Q: The target is inorganic diphosphatase from Perkinsus: MRAKFEVATKEVHNPIRQDRRSDGRLRYYGKEPSFNYGALPQTWEDPSVQDEETKLYGDRDPLDLVELGDRPIPTGTVAEVKVLGCFCLLDQGEVDWKVLAINTDDAMSERINSLDDLARYMPGRAEEVMHWFRTYKMLEGKPENEIGYGGRLLPLEKAEKVITSAHKQWEKLIVEVGAKEYWVPRTKK

The starting minibinder is: MKNKRYVFISLNEDDYKLRKLLALGLLPKVDKDGKIKGVPASIFVDEESKKKYKEIIEKVLKELEK

Structure prediction before any mutation:
Amino acid sequence: MRAKFEVATKEVHNPIRQDRRSDGRLRYYGKEPSFNYGALPQTWEDPSVQDEETKLYGDRDPLDLVELGDRPIPTGTVAEVKVLGCFCLLDQGEVDWKVLAINTDDAMSERINSLDDLARYMPGRAEEVMHWFRTYKMLEGKPENEIGYGGRLLPLEKAEKVITSAHKQWEKLIVEVGAKEYWVPRTKK
Amino acid sequence: MKNKRYVFISLNEDDYKLRKLLALGLLPKVDKDGKIKGVPASIFVDEESKKKYKEIIEKVLKELEK
Repeated sequence: MRAKFEVATKEVHNPIRQDRRSDGRLRYYGKEPSFNYGALPQTWEDPSVQDEETKLYGDRDPLDLVELGDRPIPTGTVAEVKVLGCFCLLDQGEVDWKVLAINTDDAMSERINSLDDLARYMPGRAEEVMHWFRTYKMLEGKPENEIGYGGRLLPLEKAEKVITSAHKQWEKLIVEVGAKEYWVPRTKK
Repeated sequence: MKNKRYVFISLNEDDYKLRKLLALGLLPKVDKDGKIKGVPASIFVDEESKKKYKEIIEKVLKELEK
């Protein structure tokens, strides 16, 4: 257990984190994210895998997901979502995919199944999310992030390929690191 | 055209320890041949799998609290 935490601890102390109190979200420039945020379990963006288009490498994190429904989802909640598309955030020279999705419990879930539906029923929503990710680190003195693939939202088919690839990268990670590095129960006998 | 269902775990951007732990701590078992066994985490969801994810996440969260 301790070894896994030590690998993950490079950014333990961030002074900005001391200012978040209300719902666990960061407070910076008075701009809380207008969306739910989290990750897809059993995914990993392997730093040794190069993205063909951007020629950049993964950021050593699970694949990030943005949930666009109207209901706030408290931190630590497990939800079921439908994926709509993705975009390729370039953050400090690394690939940091953002998957767009909607909670199956959201009132609009039945109507929103694609980026076209998202644009129809929530006009400007995806653009707002992309703008937030381009600018959110500027509070820390970092440059504006770019979005790869020509700055475009990418469709469901691409998002599913990204998810599948990240899951395979996770599978490789678990096998290569071995059972000792993660909470994988040891087989008795 | 039916959209696949995926597991989403709500996390803050700065919860990098929790993010990595939850991603890795949704534990398939590794058998003697190095093959991964267990509940598929992120691609398909049924009620049994969703329940298992919740249980694992609760354990991980408790462990982080000490």

A: All structures and binding outcomes here are computed predictions, not measurements.

Q: What comes of mutating the binder's leucine 11 to isoleucine, glutamate 13 to aspartate and aspartate 15 to alanine?

A: Predicted affinity is about unchanged, so the starting design remains the template. Ile11 keeps its backbone hydrogen bond with target Tyr37 and adds packing on Gly38. The shorter Asp13 loses hydrogen bonds to target Tyr37 and Tyr136, while position 15 has little contact either way. The binder shifts, and gains may offset losses.

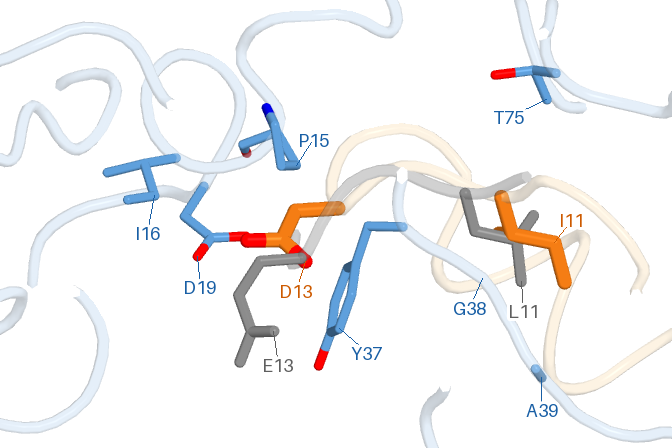
Leucine 11 to isoleucine and glutamate 13 to aspartate near target Tyr37 and Gly38, with old side chains gray, new ones orange and target residues blue. Only one of the repeated predictions is pictured each time, with dashes for its possible hydrogen bonds; the text counts only contacts that most of the models share.

Q: What about leucine 11 to phenylalanine?

A: This mutant scores below the template and has no reliable pose. Leu11 bonds to target Tyr37 through its backbone, and a bulky ring may disturb that pairing.

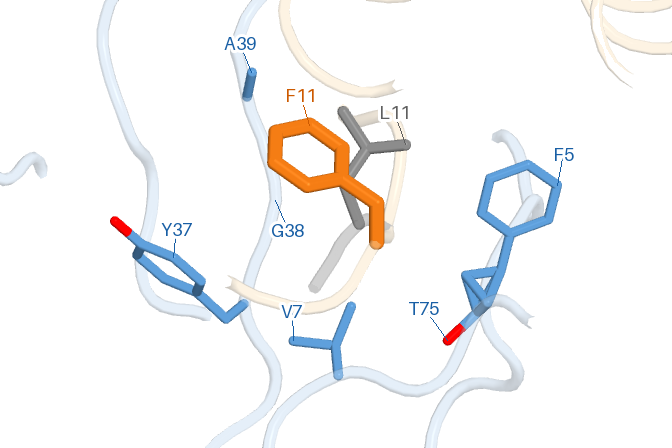
Leucine 11 to phenylalanine near target Tyr37 and Gly38.

Q: Tyrosine 6 to aspartate, with proline 40 to valine?

A: The pair is predicted to destabilize the complex greatly, leaving the pose uncertain. Tyr6 packs against target Val83 and Ile163 and hydrogen-bonds to Glu160, surroundings ill suited to a small, negative side chain. Binder Pro40 has no consistent contact but could matter to the fold, so either mutation may contribute.

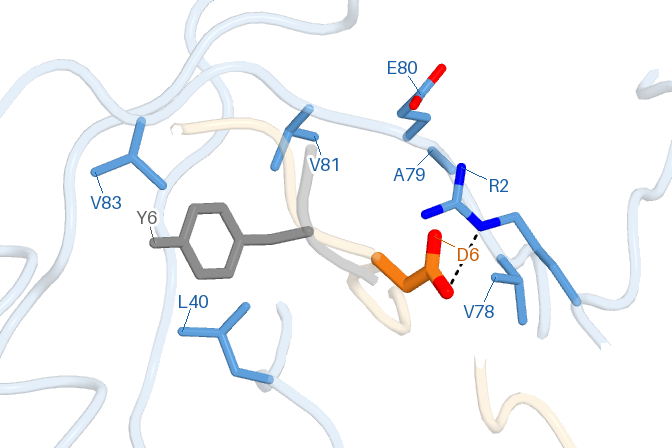
Tyrosine 6 to aspartate near target Val81 and Val83.

Q: And phenylalanine 8 to aspartate?

A: Predicted affinity falls steeply, and no dependable pose emerges. Phe8 fills a largely hydrophobic pocket that includes target Tyr37, Leu65, Ile73 and Val81. Aspartate would probably leave it underfilled and bury a charge near the target's Glu67.

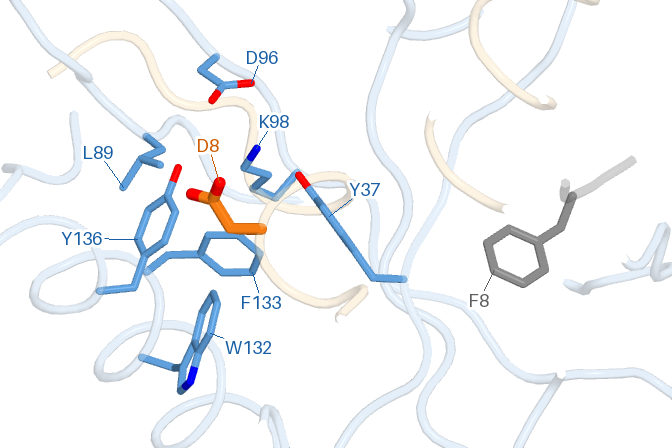
Phenylalanine 8 to aspartate, overlaid on the earlier pose, with target Tyr37, Trp132 and Tyr136.

Q: How does a mutant with asparagine 3 to glutamine, asparagine 12 to isoleucine and proline 28 to leucine fare?

A: It is expected to reduce affinity, and its placement is unclear. Asn3 hydrogen-bonds to the backbone of target Asn113, which a longer side chain might not manage. Binder Asn12 and Pro28 have little or no contact, but the three effects cannot be separated.

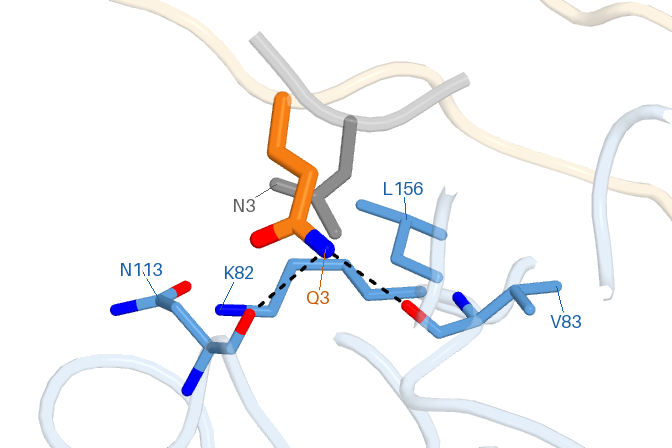
Asparagine 3 to glutamine near target Lys82 and Asn113.

Q: Arginine 5 to glutamine, plus aspartate 15 to leucine?

A: The mutant scores below the template, without a trustworthy pose. Neutral glutamine cannot reproduce Arg5's salt bridge with target Glu80. That is a plausible cause, since Asp15 only grazes target Thr75, though the leucine may contribute.

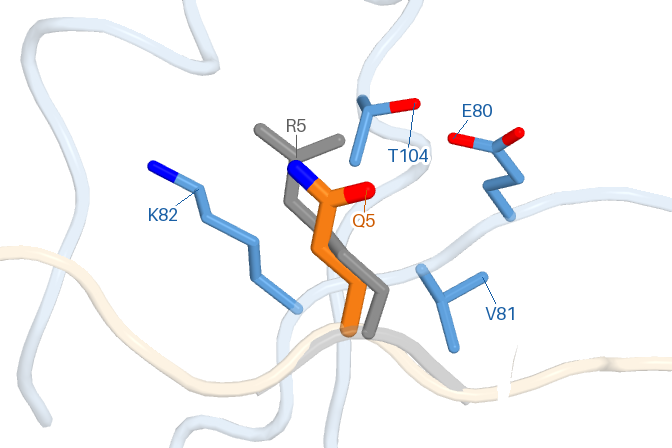
Arginine 5 to glutamine near target Glu80 and Lys82.

Q: What happens with valine 7 to serine, leucine 22 to alanine and isoleucine 43 to leucine?

A: Predicted affinity rises, and this mutant becomes the template. In a shifted pose, Leu43 retains the contact with target His167, adds packing on Leu40, Thr43 and Ile163, and bonds through its backbone to Gln42. Ala22 gains a backbone hydrogen bond with target Gln42, while Ser7 still rests on Pro41. A closer fit seems likely, though no single mutation can take the credit.

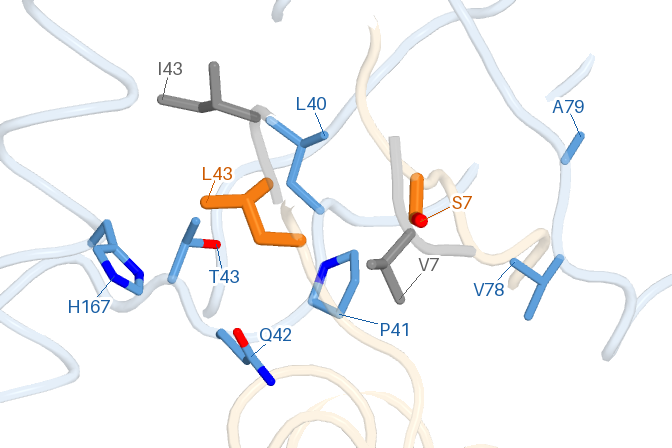
Isoleucine 43 to leucine and valine 7 to serine near target Pro41 and His167, with the old binder overlaid on the new pose.

Q: Leucine 21 to asparagine, with leucine 24 to valine?

A: The mutant scores level with the template and is not kept. Both leucines pack on target Trp183, and Leu24 also on Tyr182, whereas their replacements only brush the target. The binder moves, and new packing of its Ile9 on target Ala39, Gly76 and Val78 may compensate.

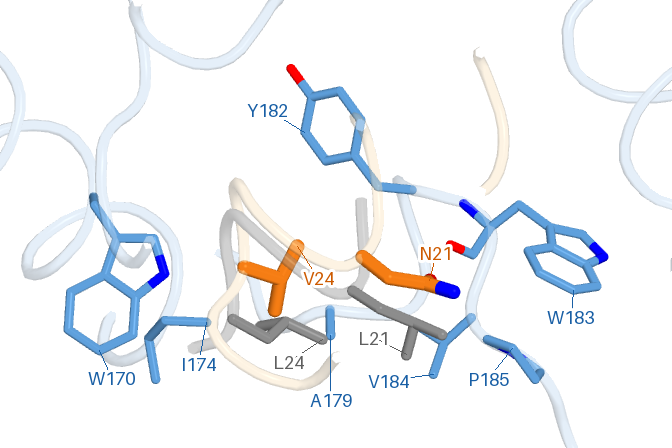
Leucine 21 to asparagine and leucine 24 to valine near target Tyr182 and Trp183.

Q: What does tyrosine 53 to arginine do?

A: It is predicted to destabilize the complex. Tyr53 lies against target His167, Trp170 and Glu171, hydrogen-bonding to the histidine and glutamate. Arginine contacts only target Gln42, and the pose changes. A flexible, charged chain seems a poor substitute for a flat ring on this helix.

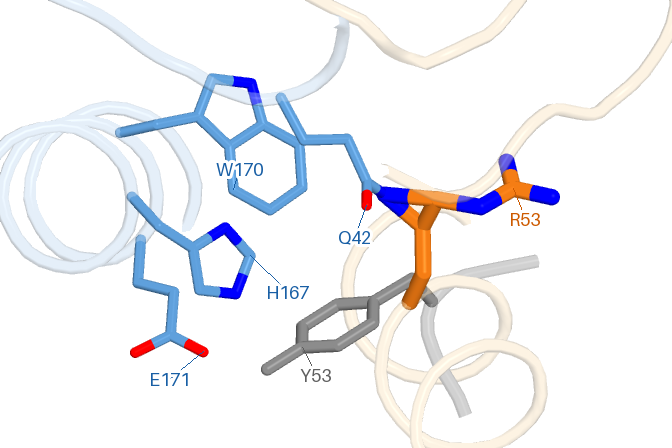
Tyrosine 53 to arginine near target Gln42, His167 and Trp170.

Q: And tyrosine 53 to glutamine, together with leucine 64 to serine?

A: Predicted affinity falls. Gln53 keeps a hydrogen bond to target His167 but loses Trp170 and Glu171. Ser64 touches target Ala179 in place of the leucine's packing on Trp183. Either loss of tryptophan contact could be responsible.

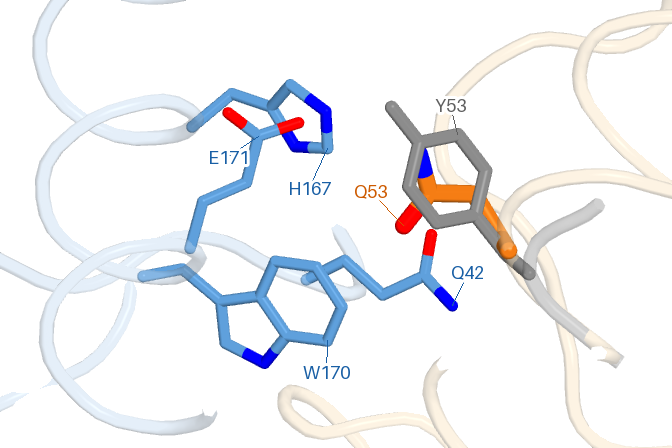
Tyrosine 53 to glutamine near target His167 and Glu171.

Q: Serine 10 to methionine?

A: Expected affinity hardly moves, and the template stays. Methionine gives up the serine's side-chain hydrogen bonds to the backbone of target Ile73 and Pro74, but packs more widely, reaching Asn36, Tyr37 and Thr75. Backbone pairing with target Gly76 and Thr77 survives, so the trade looks even.

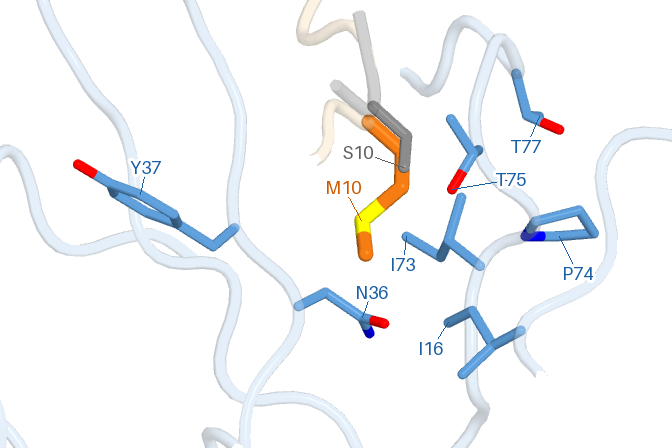
Serine 10 to methionine near target Tyr37, Ile73 and Pro74.

Q: How about phenylalanine 8 to glutamine, isoleucine 9 to valine and valine 60 to glutamine?

A: This mutant scores far below the template and yields no convincing pose. Ile9 packs on target Pro41 and Val60 on Ala179, so either change could matter. Losing Phe8 is the likeliest cause, given the aspartate result: even an uncharged polar side chain may not suit its pocket.

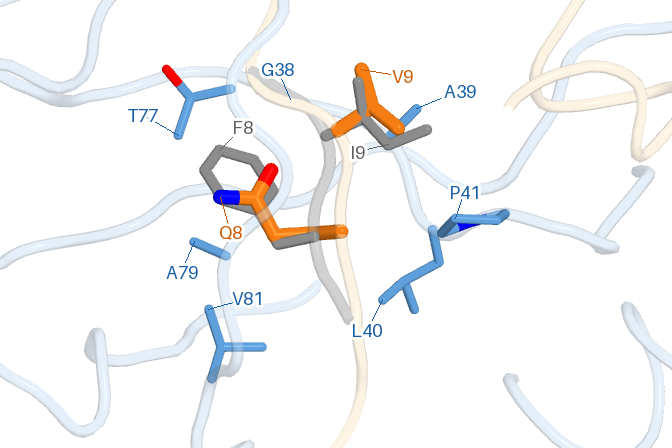
Phenylalanine 8 to glutamine and isoleucine 9 to valine near target Pro41, Ala79 and Val81.

Q: Isoleucine 36 to glutamate, with alanine 41 to valine?

A: Together they are expected to enhance affinity, and both enter the template. Ala41 scarcely reaches the target, while the larger Val41 packs on its Pro41 and Val78 and makes a backbone hydrogen bond to Gln42. Glu36 touches target Phe5, where the isoleucine had no lasting contact. Better hydrophobic filling may help, but neither mutation is tested alone.

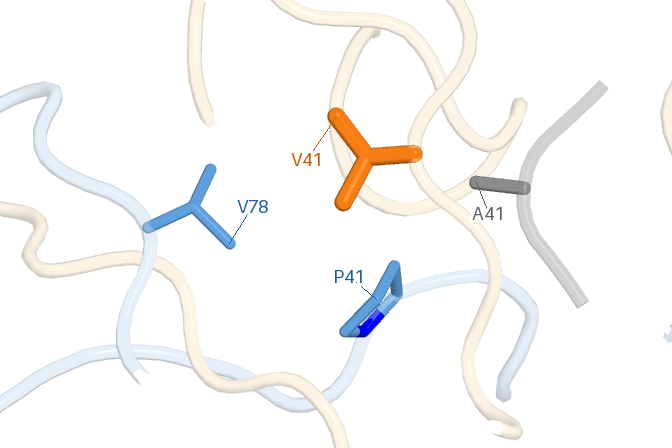
Alanine 41 to valine near target Pro41 and Val78.

Q: Tyrosine 6 to phenylalanine, plus isoleucine 9 to valine?

A: Predicted affinity holds steady, so neither is carried forward. Phe6 loses the hydrogen bond to target Glu160 but still packs on Val83 and Ile163, suggesting that the ring matters more than the hydroxyl. Val9 preserves the packing on target Pro41 and the backbone bond with Ala39.

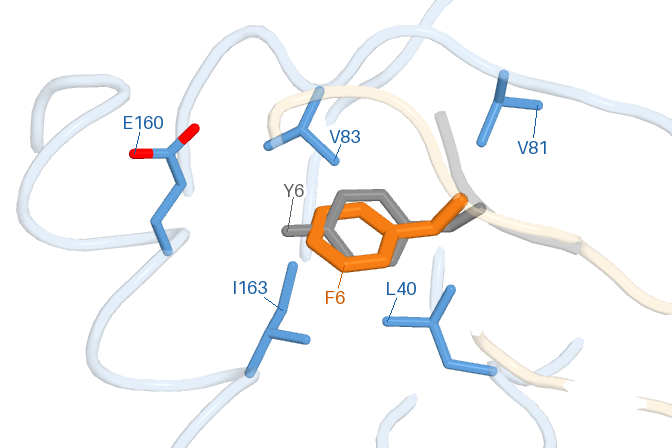
Tyrosine 6 to phenylalanine near target Val83, Glu160 and Ile163.

Q: What about alanine 23 to glutamine?

A: It scores about the same as the template, which is retained. Gln23 adds hydrogen bonds to the backbone of target Gln42, Thr43 and Arg60, but loses the alanine's packing on Tyr182. The new bonds may merely repay the cost of removing water from polar groups.

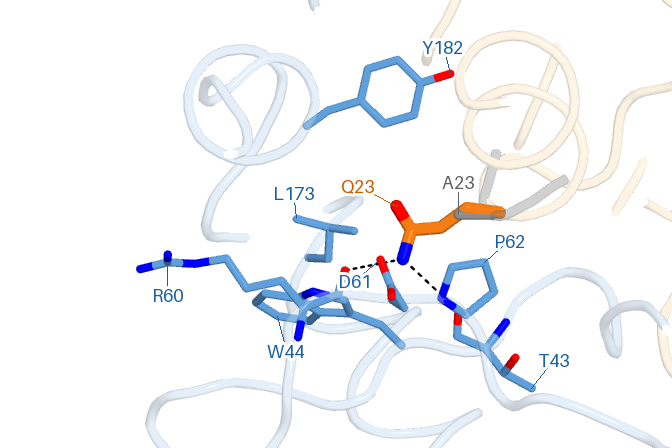
Alanine 23 to glutamine near target Thr43, Arg60 and Tyr182.

Q: Leucine 61 to tryptophan?

A: The mutation is predicted to stabilize the complex and joins the template. The contacts do not readily explain this: Leu61 packs on target Lys4, whereas Trp61 has no persistent target contact. Binder Leu24 gains a backbone hydrogen bond to target Trp170, so the effect may be indirect.

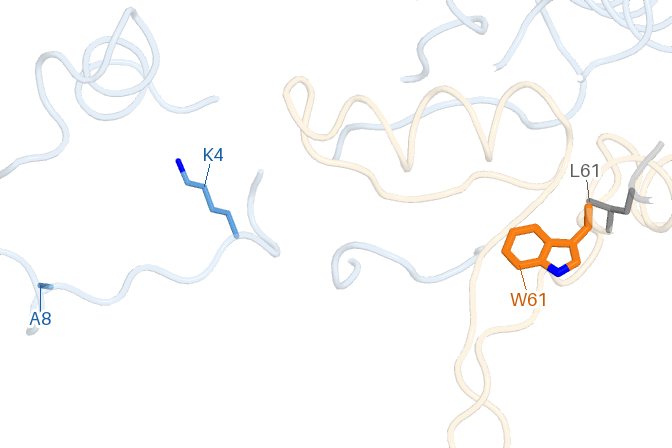
Leucine 61 to tryptophan with target Lys4 and Ala8.

Q: And tyrosine 16 to glutamate, with tyrosine 53 to phenylalanine?

A: Predicted affinity falls. Phe53 still packs on target Trp170 and now touches Gln42, but loses His167 and the hydrogen bond to Glu171. The hydroxyl may hold the ring in place, although Glu16 also gives up a faint contact with target Trp183 and could share the blame.

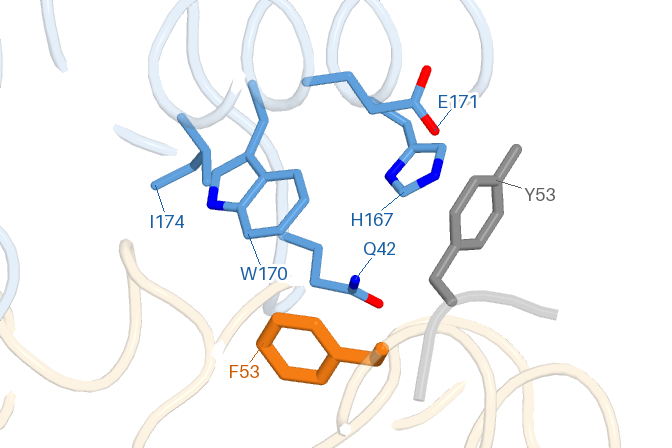
Tyrosine 53 to phenylalanine near target His167, Trp170 and Glu171.

Q: Which design is best overall?

A: The template carrying Ser7, Ala22, Glu36, Val41, Leu43 and Trp61 scores far above the start, with a confidently predicted interface: MKNKRYSFISLNEDDYKLRKLAALGLLPKVDKDGKEKGVPVSLFVDEESKKKYKEIIEKVWKELEK

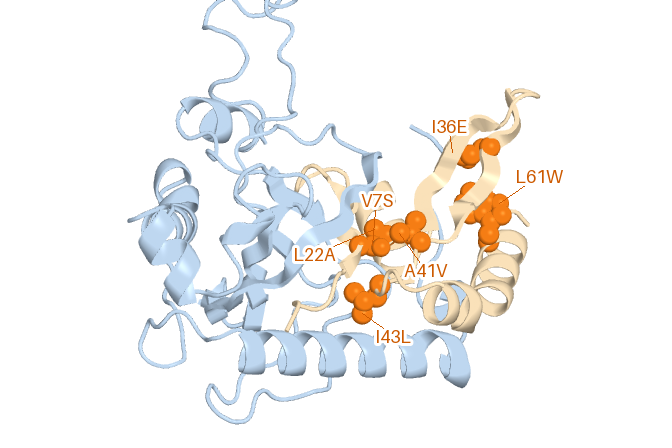
The final complex, with the target pale blue, the binder pale orange and side chains that differ from the start as orange spheres.

Q: What does this target want from a binder?

A: The predictions favor backbone pairing along binder positions 6 to 11, anchored by Phe8 in the pocket around target Leu65, Ile73 and Val81. They also favor an aromatic ring at 6 and, less certainly, Arg5 opposite target Glu80.

Elsewhere, the best-scoring design places hydrophobic Val41 and Leu43 around target residues 40 to 43, with a small alanine at 22. Tyrosine is preferred at 53, against target His167, Trp170 and Glu171, and tryptophan at 61, for unclear reasons. Binder positions 9, 10 and 23 tolerate the replacements tried.

The predictions argue against charged or polar residues at 8, phenylalanine at 11, replacing Tyr53 and, probably, aspartate at 6. Extra hydrogen bonds alone do not guarantee higher predicted affinity.